Sequence variants of a nanobody against YncA

The target was the N-acyltransferase YncA from the PVC group.

Target sequence: MLTVSPAVPDDLPALLDLTRLCIVRMREQGIDQWDDIYPDEALFARDVAAGTVHLLRDGEAVIGCVTVDASLDPLWNDMDWSRPDAGASAVHRLMVHPDRQGQGLARRLMSRAEAIARERGSHSVRLDAFLANPASLRLYESLGYRRTGVARMRKGEFVCFEKLM

Starting nanobody sequence: EVQLVESGGGVVQPGRSLRLSCAASGFTFSGFSMHWVRQAPGKGLEWIGMISVKGRTSYNPSLKSLVTISRDDSTNTLYLQMNSLRAEDTAIYYCARIFSHGLRPFDREHNSWGKGTLVTVSS

Backbone model:
């Protein structure tokens, strides 16, 4: 029984554990995207308190998450966005439990995120994905996201994407 | 070693203008977005704005009419022009190269910051 619902503060330990497991799996795959610096507990605590984190649950188990808000990364400023900043939603930190990957669950979370953006009246959704993580690049392209450029961040180059709602 | 050195601070009368400079070294300045941040006495950090690699600017909406950010890639220098200064603009002004994913601009440990330059707006 799979459900998607907002995270509450009591969910924070499960969200942090999910994140840790995803970091371990990515490192096993040679993908050094996330670490102890980002994303950290303080970041998740703020987003959970803001009600912007949505959890994929299998019964009581947290098996995925996505954050949807209006928080646009300033490092996206030079990207080829086709709509103005005002009215865009952003997606952050999409993840699926390592043991549940390959089952279309990331796609399910993104469908929910896009529905949330539409409910907010957003004209577009923006996100970025690590260039050295080809699976995430393929995912967003398969969902109809268009590349808008490359932003340089602490861990390397991130491809920015836009989808019109 | 990345270094950012702010200058041009000091005591200035209300209503005057002031231009701050930030000299950058230890990295390819032209390849990075650059930011200005300030901290008034007893207040938290306040993001002023940024200038991108392509020269596009973005400003804190509350400060947009008072400030202009520019860069000179030939001299590795970032500038902050402030106009019509008021006592509330008294602050330490910092130049920063911000890398933090997820919009944590004030993370001093994982971004590069200057030591700051004090601007005091006083008669």
């Amino acid at each position: 029984m799979l459900t998607v619902s907002p995270a509450v503060p009591d969910d924070l330990p499960a969200l942090l554990d999910l994140t840790r497991l995803c970091i371990v799996r990515m490192r096993e795959q040679g993908i050094d995207q996330w670490d102890d610096i980002y994303p950290d507990e303080a970041l998740f605590a703020r987003d959970v308190a803001a009600g912007t984190v949505h959890l994929l649950r299998d019964g009581e188990a947290v098996i995925g998450c996505v954050t949807v808000d209006a928080s646009l990364d300033p490092l996206w400023n030079d990207m080829d966005w086709s709509r103005p900043d005002a009215g865009a939603s952003a997606v952050h930190r999409l993840m699926v439990h390592p043991d549940r990957q390959g089952q279309g669950l990331a796609r399910r979370l993104m469908s929910r995120a896009e529905a949330i953006a539409r409910e907010r009246g957003s004209h577009s959704v923006r996100l970025d994905a690590f260039l050295a993580n080809p699976a995430s690049l393929r995912l967003y392209e398969s969902l109809g996201y268009r590349r808008t450029g490359v932003a340089r961040m602490r861990k390397g180059e991130f491809v920015c994407f836009e989808k019109l709602m | 070693e990345v270094q950012l050195v702010e200058s041009g601070g000091g005591v200035v009368q209300p209503g005057r203008s002031l231009r701050l400079s930030c000299a950058a070294s230890g990295f390819t300045f032209s390849g990075f977005s650059m930011h200005w941040v300030r901290q008034a006495p007893g207040k938290g950090l306040e993001w002023i704005g940024m200038i991108s690699v392509k020269g596009r600017t973005s400003y804190n909406p509350s400060l947009k009419s008072l400030v202009t950010i520019s860069r000179d890639d030939s001299t590795n220098t970032l500038y902050l022009q402030m106009n019509s200064l008021r006592a509330e603009d008294t602050a330490i002004y910092y130049c920063a190269r911000i890398f933090s994913h997820g919009l944590r601009p004030f993370d001093r440990e994982h971004n590069s910051w200057g030591k700051g330059t004090l601007v005091t707006v006083s008669s």

All structures and binding outcomes described here were predicted by a model, and none was measured in an experiment.

Round 1. The nanobody mutations S52N and G102H were predicted to impair binding. In the parent sequence, S52 in CDR2 hydrogen-bonded to the target's D78, while G102 in CDR3 grazed the target's Y38 and D73. Both replacements were larger and may have crowded these sites, but the variant could not be placed reliably, so its contacts were unknown.

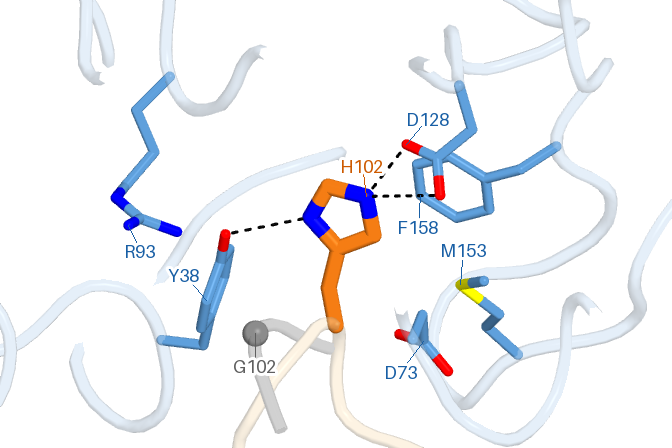
G102H near target residues Y38, D73 and D128, with the old side chain in gray, the new one in orange and the target's residues in blue. These views use one predicted model apiece and draw its polar contacts as dashes; only those that persist from model to model count as bonds in the text.

Round 2. S52R with L103R ranked lower than the parent sequence. L103 had rested against the target's D73 and P74. Arginine might seem a good partner for the target's acidic D73 and D78, but its long side chain also needs room and the right geometry. No dependable binding mode emerged to show either pairing.

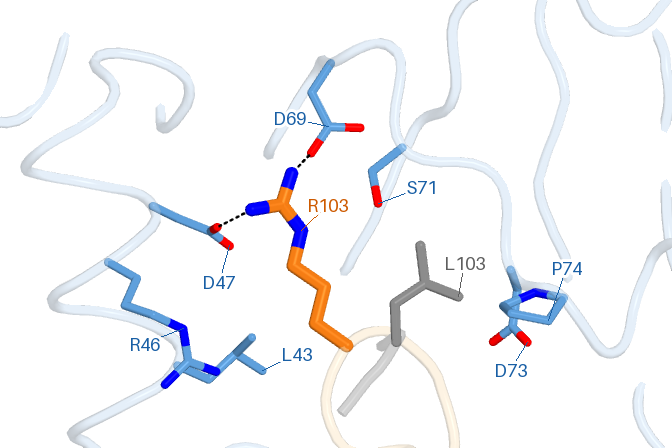
L103R with target residues D69, D73 and P74.

Round 3. Predicted affinity was lower for S52L, R56K and F99D together. Leucine could not reproduce the hydrogen bond from S52, and aspartate removed the ring that lay against the target's R154. R56 had bonded to the target's N77 through its backbone, which lysine could in principle do too. The new complex was too uncertain to check this.

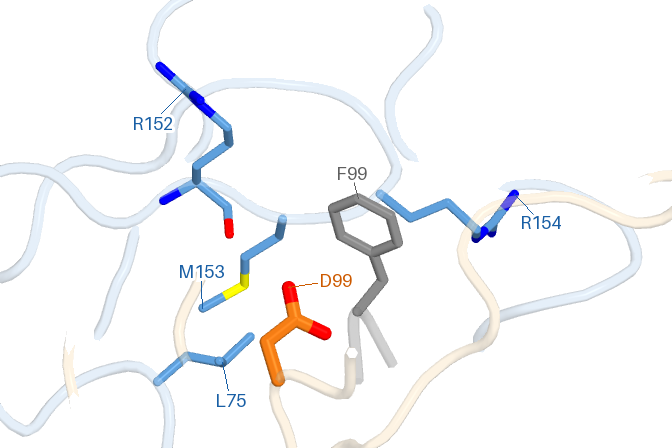
F99D laid onto the parent's pose, near target residues L75, M153 and R154.

Round 4. With K54R, H101Q and G102H, the modelled interaction got weaker. K54 had held the target's D78, partly through backbone hydrogen bonds. H101 had nestled among the target's Y38, M153 and F158 while hydrogen-bonding to D128. Glutamine offers polar groups but no flat ring, a plausible cost, though the variant's position was unresolved.

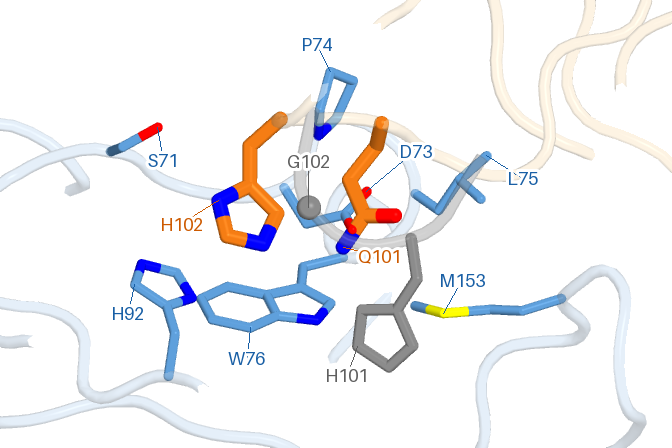
H101Q and G102H laid onto the parent's pose, near target residues D73, H92 and M153.

Round 5. The combination of S33A, R56Q and F99Y ranked lower. S33 had only brushed the target's L75, R56 had used its backbone to bond, and tyrosine preserved the ring of F99. The old contacts did not explain the loss, and the new ones could not be trusted.

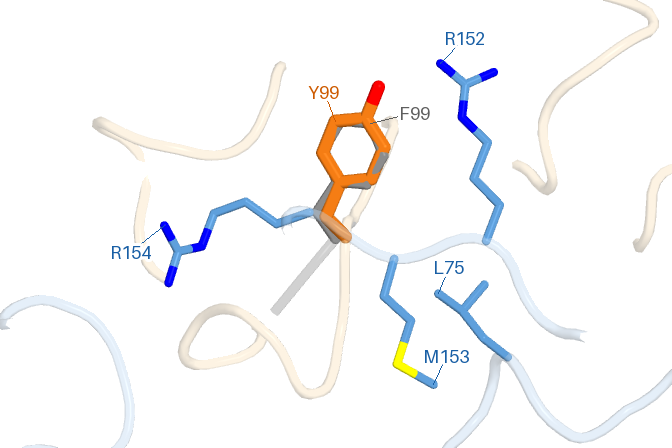
F99Y with target residues L75, M153 and R154.

Round 6. S33K and S52T lowered predicted affinity. Lysine introduced a long, charged chain near the target's hydrophobic L75. Threonine retained a hydroxyl for the target's D78 but added a methyl branch. Either may have fitted poorly, although no reliable structure was available to confirm it.

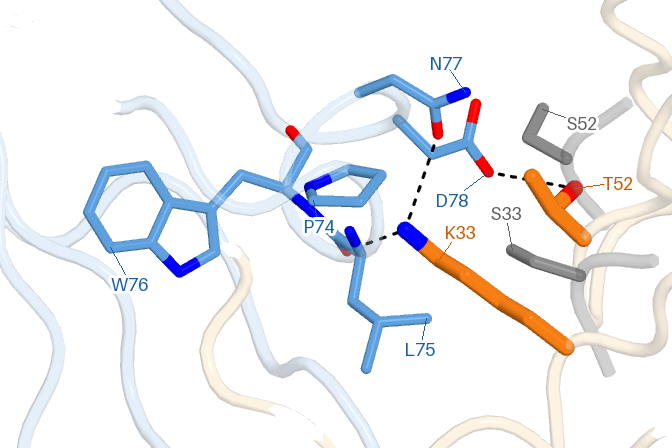
S33K and S52T with target residues L75, N77 and D78.

Round 7. G31L, K54Y and R104Y were together predicted to impair binding. G31 had made a glancing contact with the target's R152, K54 had lain against its D78, and R104 had formed a salt bridge with its D40. The variant's placement was uncertain, and no single mutation could be blamed. The starting design remained the parent sequence.

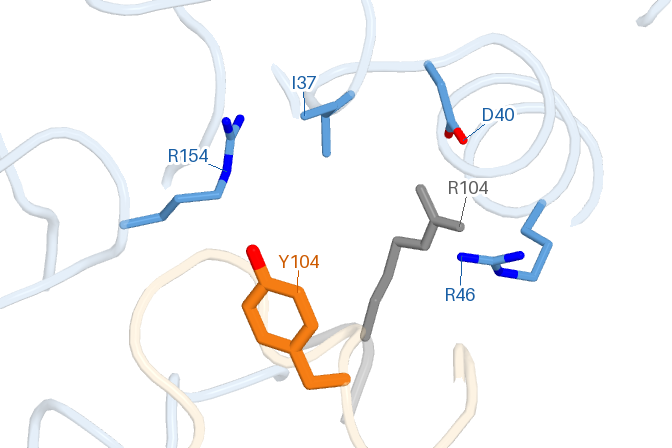
R104Y laid onto the parent's pose, near target residues I37, D40 and R46.

Round 8. F32H with R104Y ranked far higher and became the parent sequence. In place of the salt bridge, Y104 hydrogen-bonded to the target's D40 and to the backbone of its helical residue L43, and packed against both. The binder's neighbouring P105 gained contact with the target's I37. H32, by contrast, kept little of the contact F32 had made with the target's R152. These changes suggested that tyrosine's pairing of a ring and a hydroxyl drove the gain, but neither mutation was tested alone.

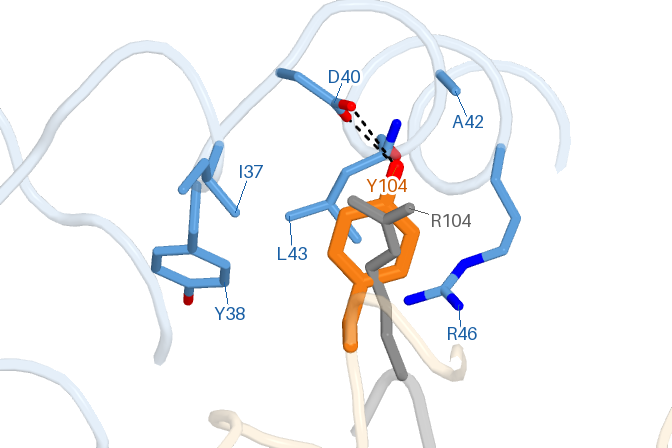
R104Y with target residues I37, D40 and L43.

Round 9. The modelled interaction got much weaker with F99V, S100W and P105L. In the new parent sequence, F99 lay against the target's M153 and R154 and shared a backbone-to-backbone hydrogen bond with R154. A shorter, branched valine, a bulky tryptophan and the loss of a rigid proline could each have reshaped CDR3. The prediction gave no clear arrangement.

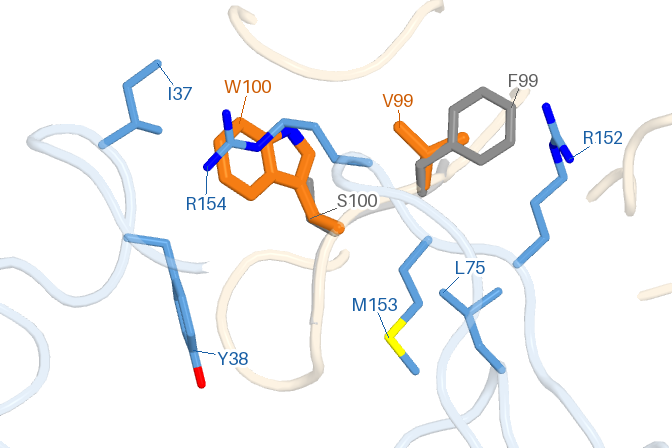
F99V and S100W with target residues L75, M153 and R154.

Round 10. S58K and F99L gave much lower predicted affinity. S58 had only skimmed the target's N77, and leucine kept position 99 hydrophobic for the target's M153. With no trustworthy model of the new complex, the contacts left this large drop unexplained.

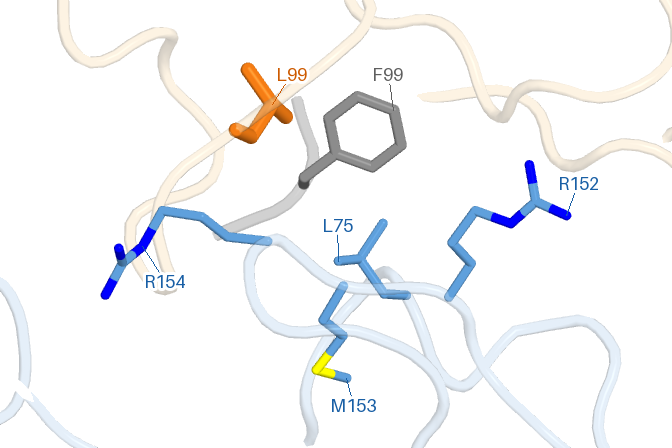
F99L laid onto the parent's pose, near target residues L75, M153 and R154.

Round 11. S58Q, Y104L and H110M were predicted to impair binding severely. Leucine lacked the hydroxyl that let Y104 bond to the target's D40 and L43, and methionine replaced a ring that had rested on the target's I37. Losing those bonds was a likely contributor, though the variant found no convincing fit.

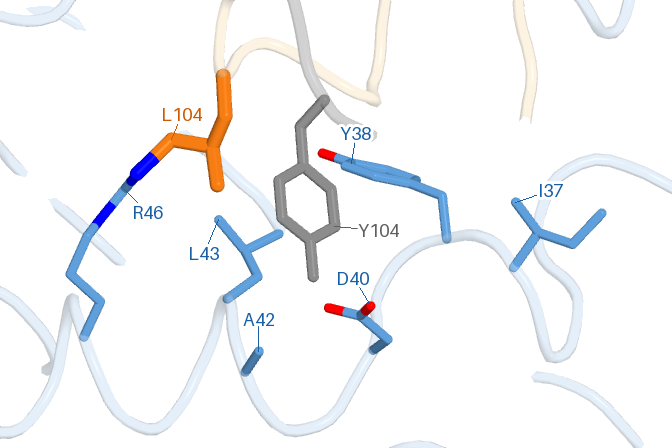
Y104L with target residues D40, A42 and L43.

Round 12. The pair F99N and G102R ranked far lower. Asparagine put a polar group at a hydrophobic packing position. The backbone of G102 had hydrogen-bonded to the target's D73, and the loop may have needed glycine's small size or flexibility to approach so closely. The new contacts could not be determined.

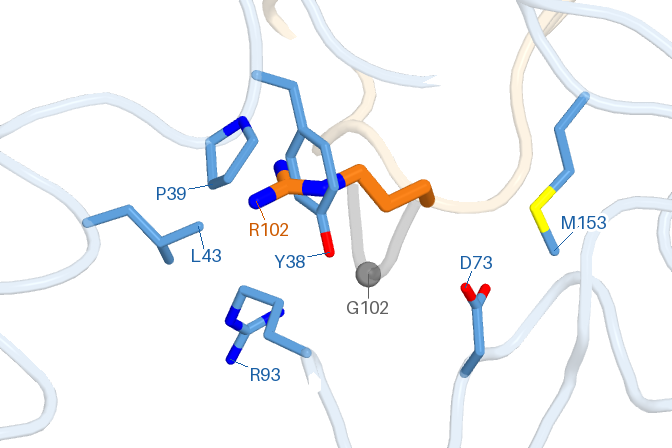
G102R laid onto the parent's pose, near target residues Y38, D73 and R93.

Round 13. Predicted affinity fell sharply with H101Y and G102Y. Tyrosine kept an aromatic ring at 101, but its greater length may not have suited the space where histidine bonded to the target's D128. A second ring in place of glycine probably added crowding, although the complex was not modelled with confidence.

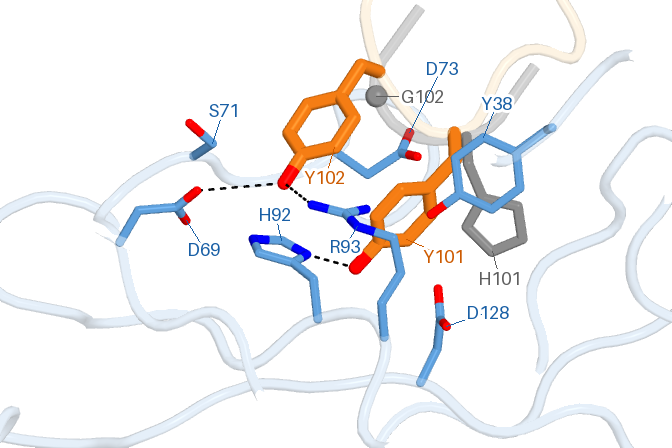
H101Y and G102Y with target residues Y38, D73 and D128.

Round 14. G31E, H32F and F99L were predicted to improve binding, and all three entered the parent sequence. The restored F32 again packed against the target's R152. E31 brought a complementary charge near that arginine but scarcely contacted it. L99 preserved both the packing with the target's M153 and R154 and the backbone hydrogen bond, so an aromatic ring was not required there. F99L had also been part of the lower-ranked variant in round 10, which shows why a combination's outcome cannot be assigned to each of its members.

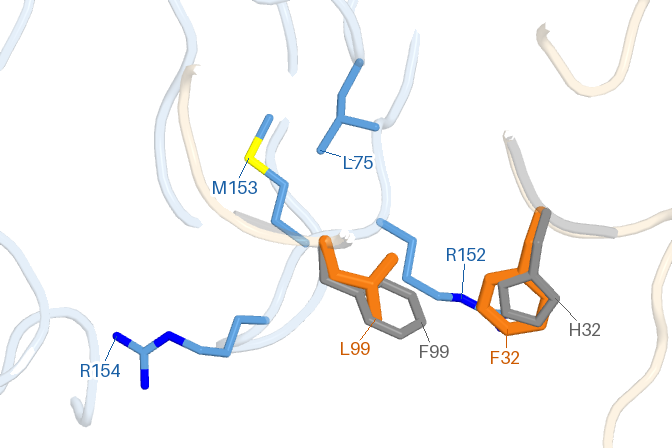
F99L and H32F with target residues R152, M153 and R154.

Round 15. T57Y, S58W and S100G made the modelled interaction much weaker. W58 gained packing against the target's N77, while Y57 made no lasting contact and G100 only grazed the target's D73 and L75. Elsewhere, the binder's R56 lost its backbone hydrogen bond to N77, and its framework residue W47 lost contact with the target's P74. The large rings may have shifted CDR2, costing more than the new contact provided.

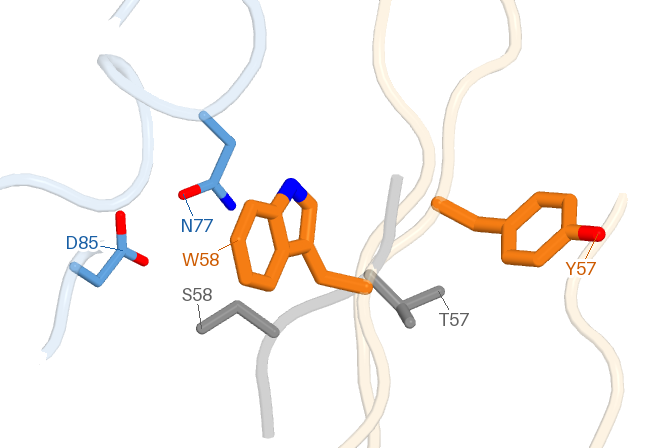
S58W and T57Y with target residues N77 and D85.

Round 16. A variant carrying R56W, T57H and H110Y ranked far lower. In the parent sequence, R56 packed against the target's N77 and hydrogen-bonded to it through both backbone and side chain. Rigid tryptophan might not have matched that reach, and tyrosine enlarged the ring beside the target's I37. The binding mode was too uncertain to separate these effects.

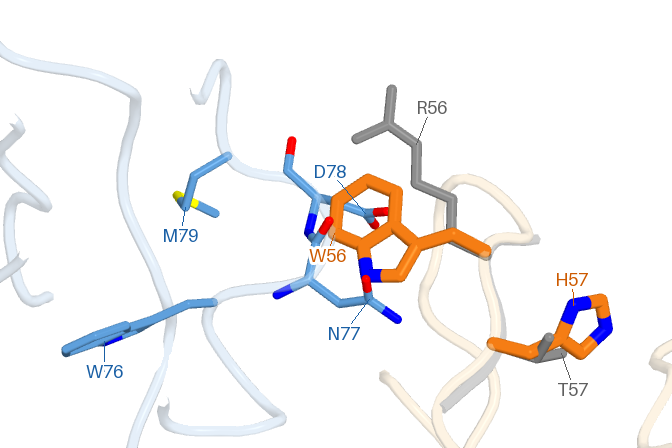
R56W and T57H laid onto the parent's pose, near target residues W76, N77 and D78.

Round 17. Predicted affinity was much lower after F32Q, H101I and G102R. The mutations removed the ring against the target's R152, the side chain that bonded to its D128, and the glycine next to its D73. No reliable complex resulted, as with every other variant that altered H101 or G102.

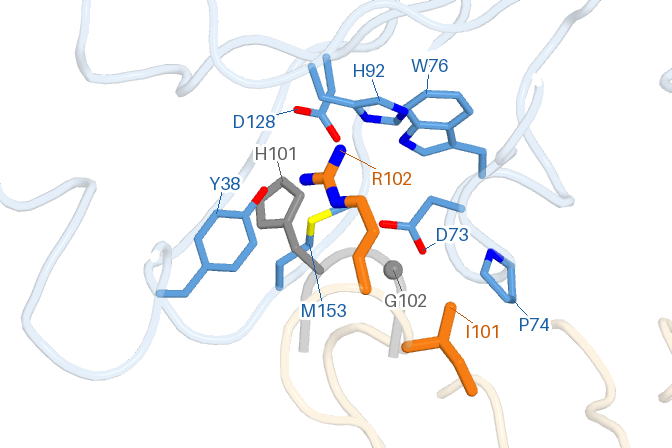
H101I and G102R laid onto the parent's pose, near target residues Y38, D73 and D128.

Round 18. R56Y, I98P and L99V were predicted to impair binding greatly. Tyrosine replaced the arginine that had engaged the target's N77. I98 had hardly touched the target, but proline followed by a branched valine may have distorted the backbone where L99 bonded to the target's R154. The variant's own contacts remained unresolved.

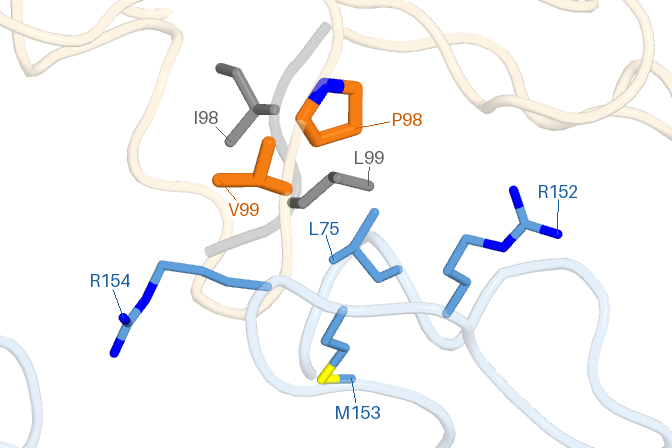
L99V and I98P laid onto the parent's pose, near target residues L75, M153 and R154.

The best design overall was the variant from round 14, which ranked far higher than the start and had a confidently predicted interface. It carried G31E, F99L and R104Y, with position 32 back at phenylalanine.

Final nanobody sequence: EVQLVESGGGVVQPGRSLRLSCAASGFTFSEFSMHWVRQAPGKGLEWIGMISVKGRTSYNPSLKSLVTISRDDSTNTLYLQMNSLRAEDTAIYYCARILSHGLYPFDREHNSWGKGTLVTVSS

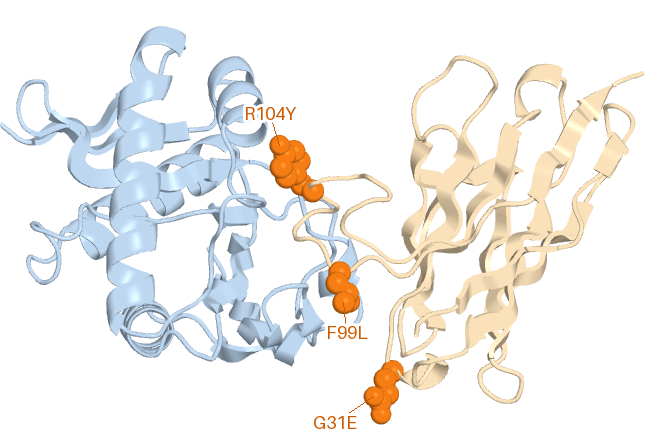
The final complex, with the target in pale blue, the binder in pale orange and the side chains that differ from the start as orange spheres.

Against YncA, the predictions favored a CDR3 that combined close packing with well-placed hydrogen bonds. This meant leucine or phenylalanine at 99 against the target's M153 and R154, histidine at 101 bonding to its D128 amid Y38, M153 and F158, and glycine at 102 beside its D73. Tyrosine at 104 engaged the target's D40 and L43. The binder's L103 covered the target's P74, while P105 and H110 met the target's I37.

Outside CDR3, the favored design held the target's loop from P74 to D78 with hydrophobic W47 and M50, a small hydroxyl-bearing S52, the backbones of V53 and K54, and arginine at 56. In CDR1, phenylalanine at 32 lay against the target's R152. The predictions disfavored variants that enlarged binder positions 52 or 102, replaced H101, put polar residues or valine at 99, or added bulky rings at 56 to 58. Because mutations were always tested in groups, these preferences were patterns across variants rather than isolated effects.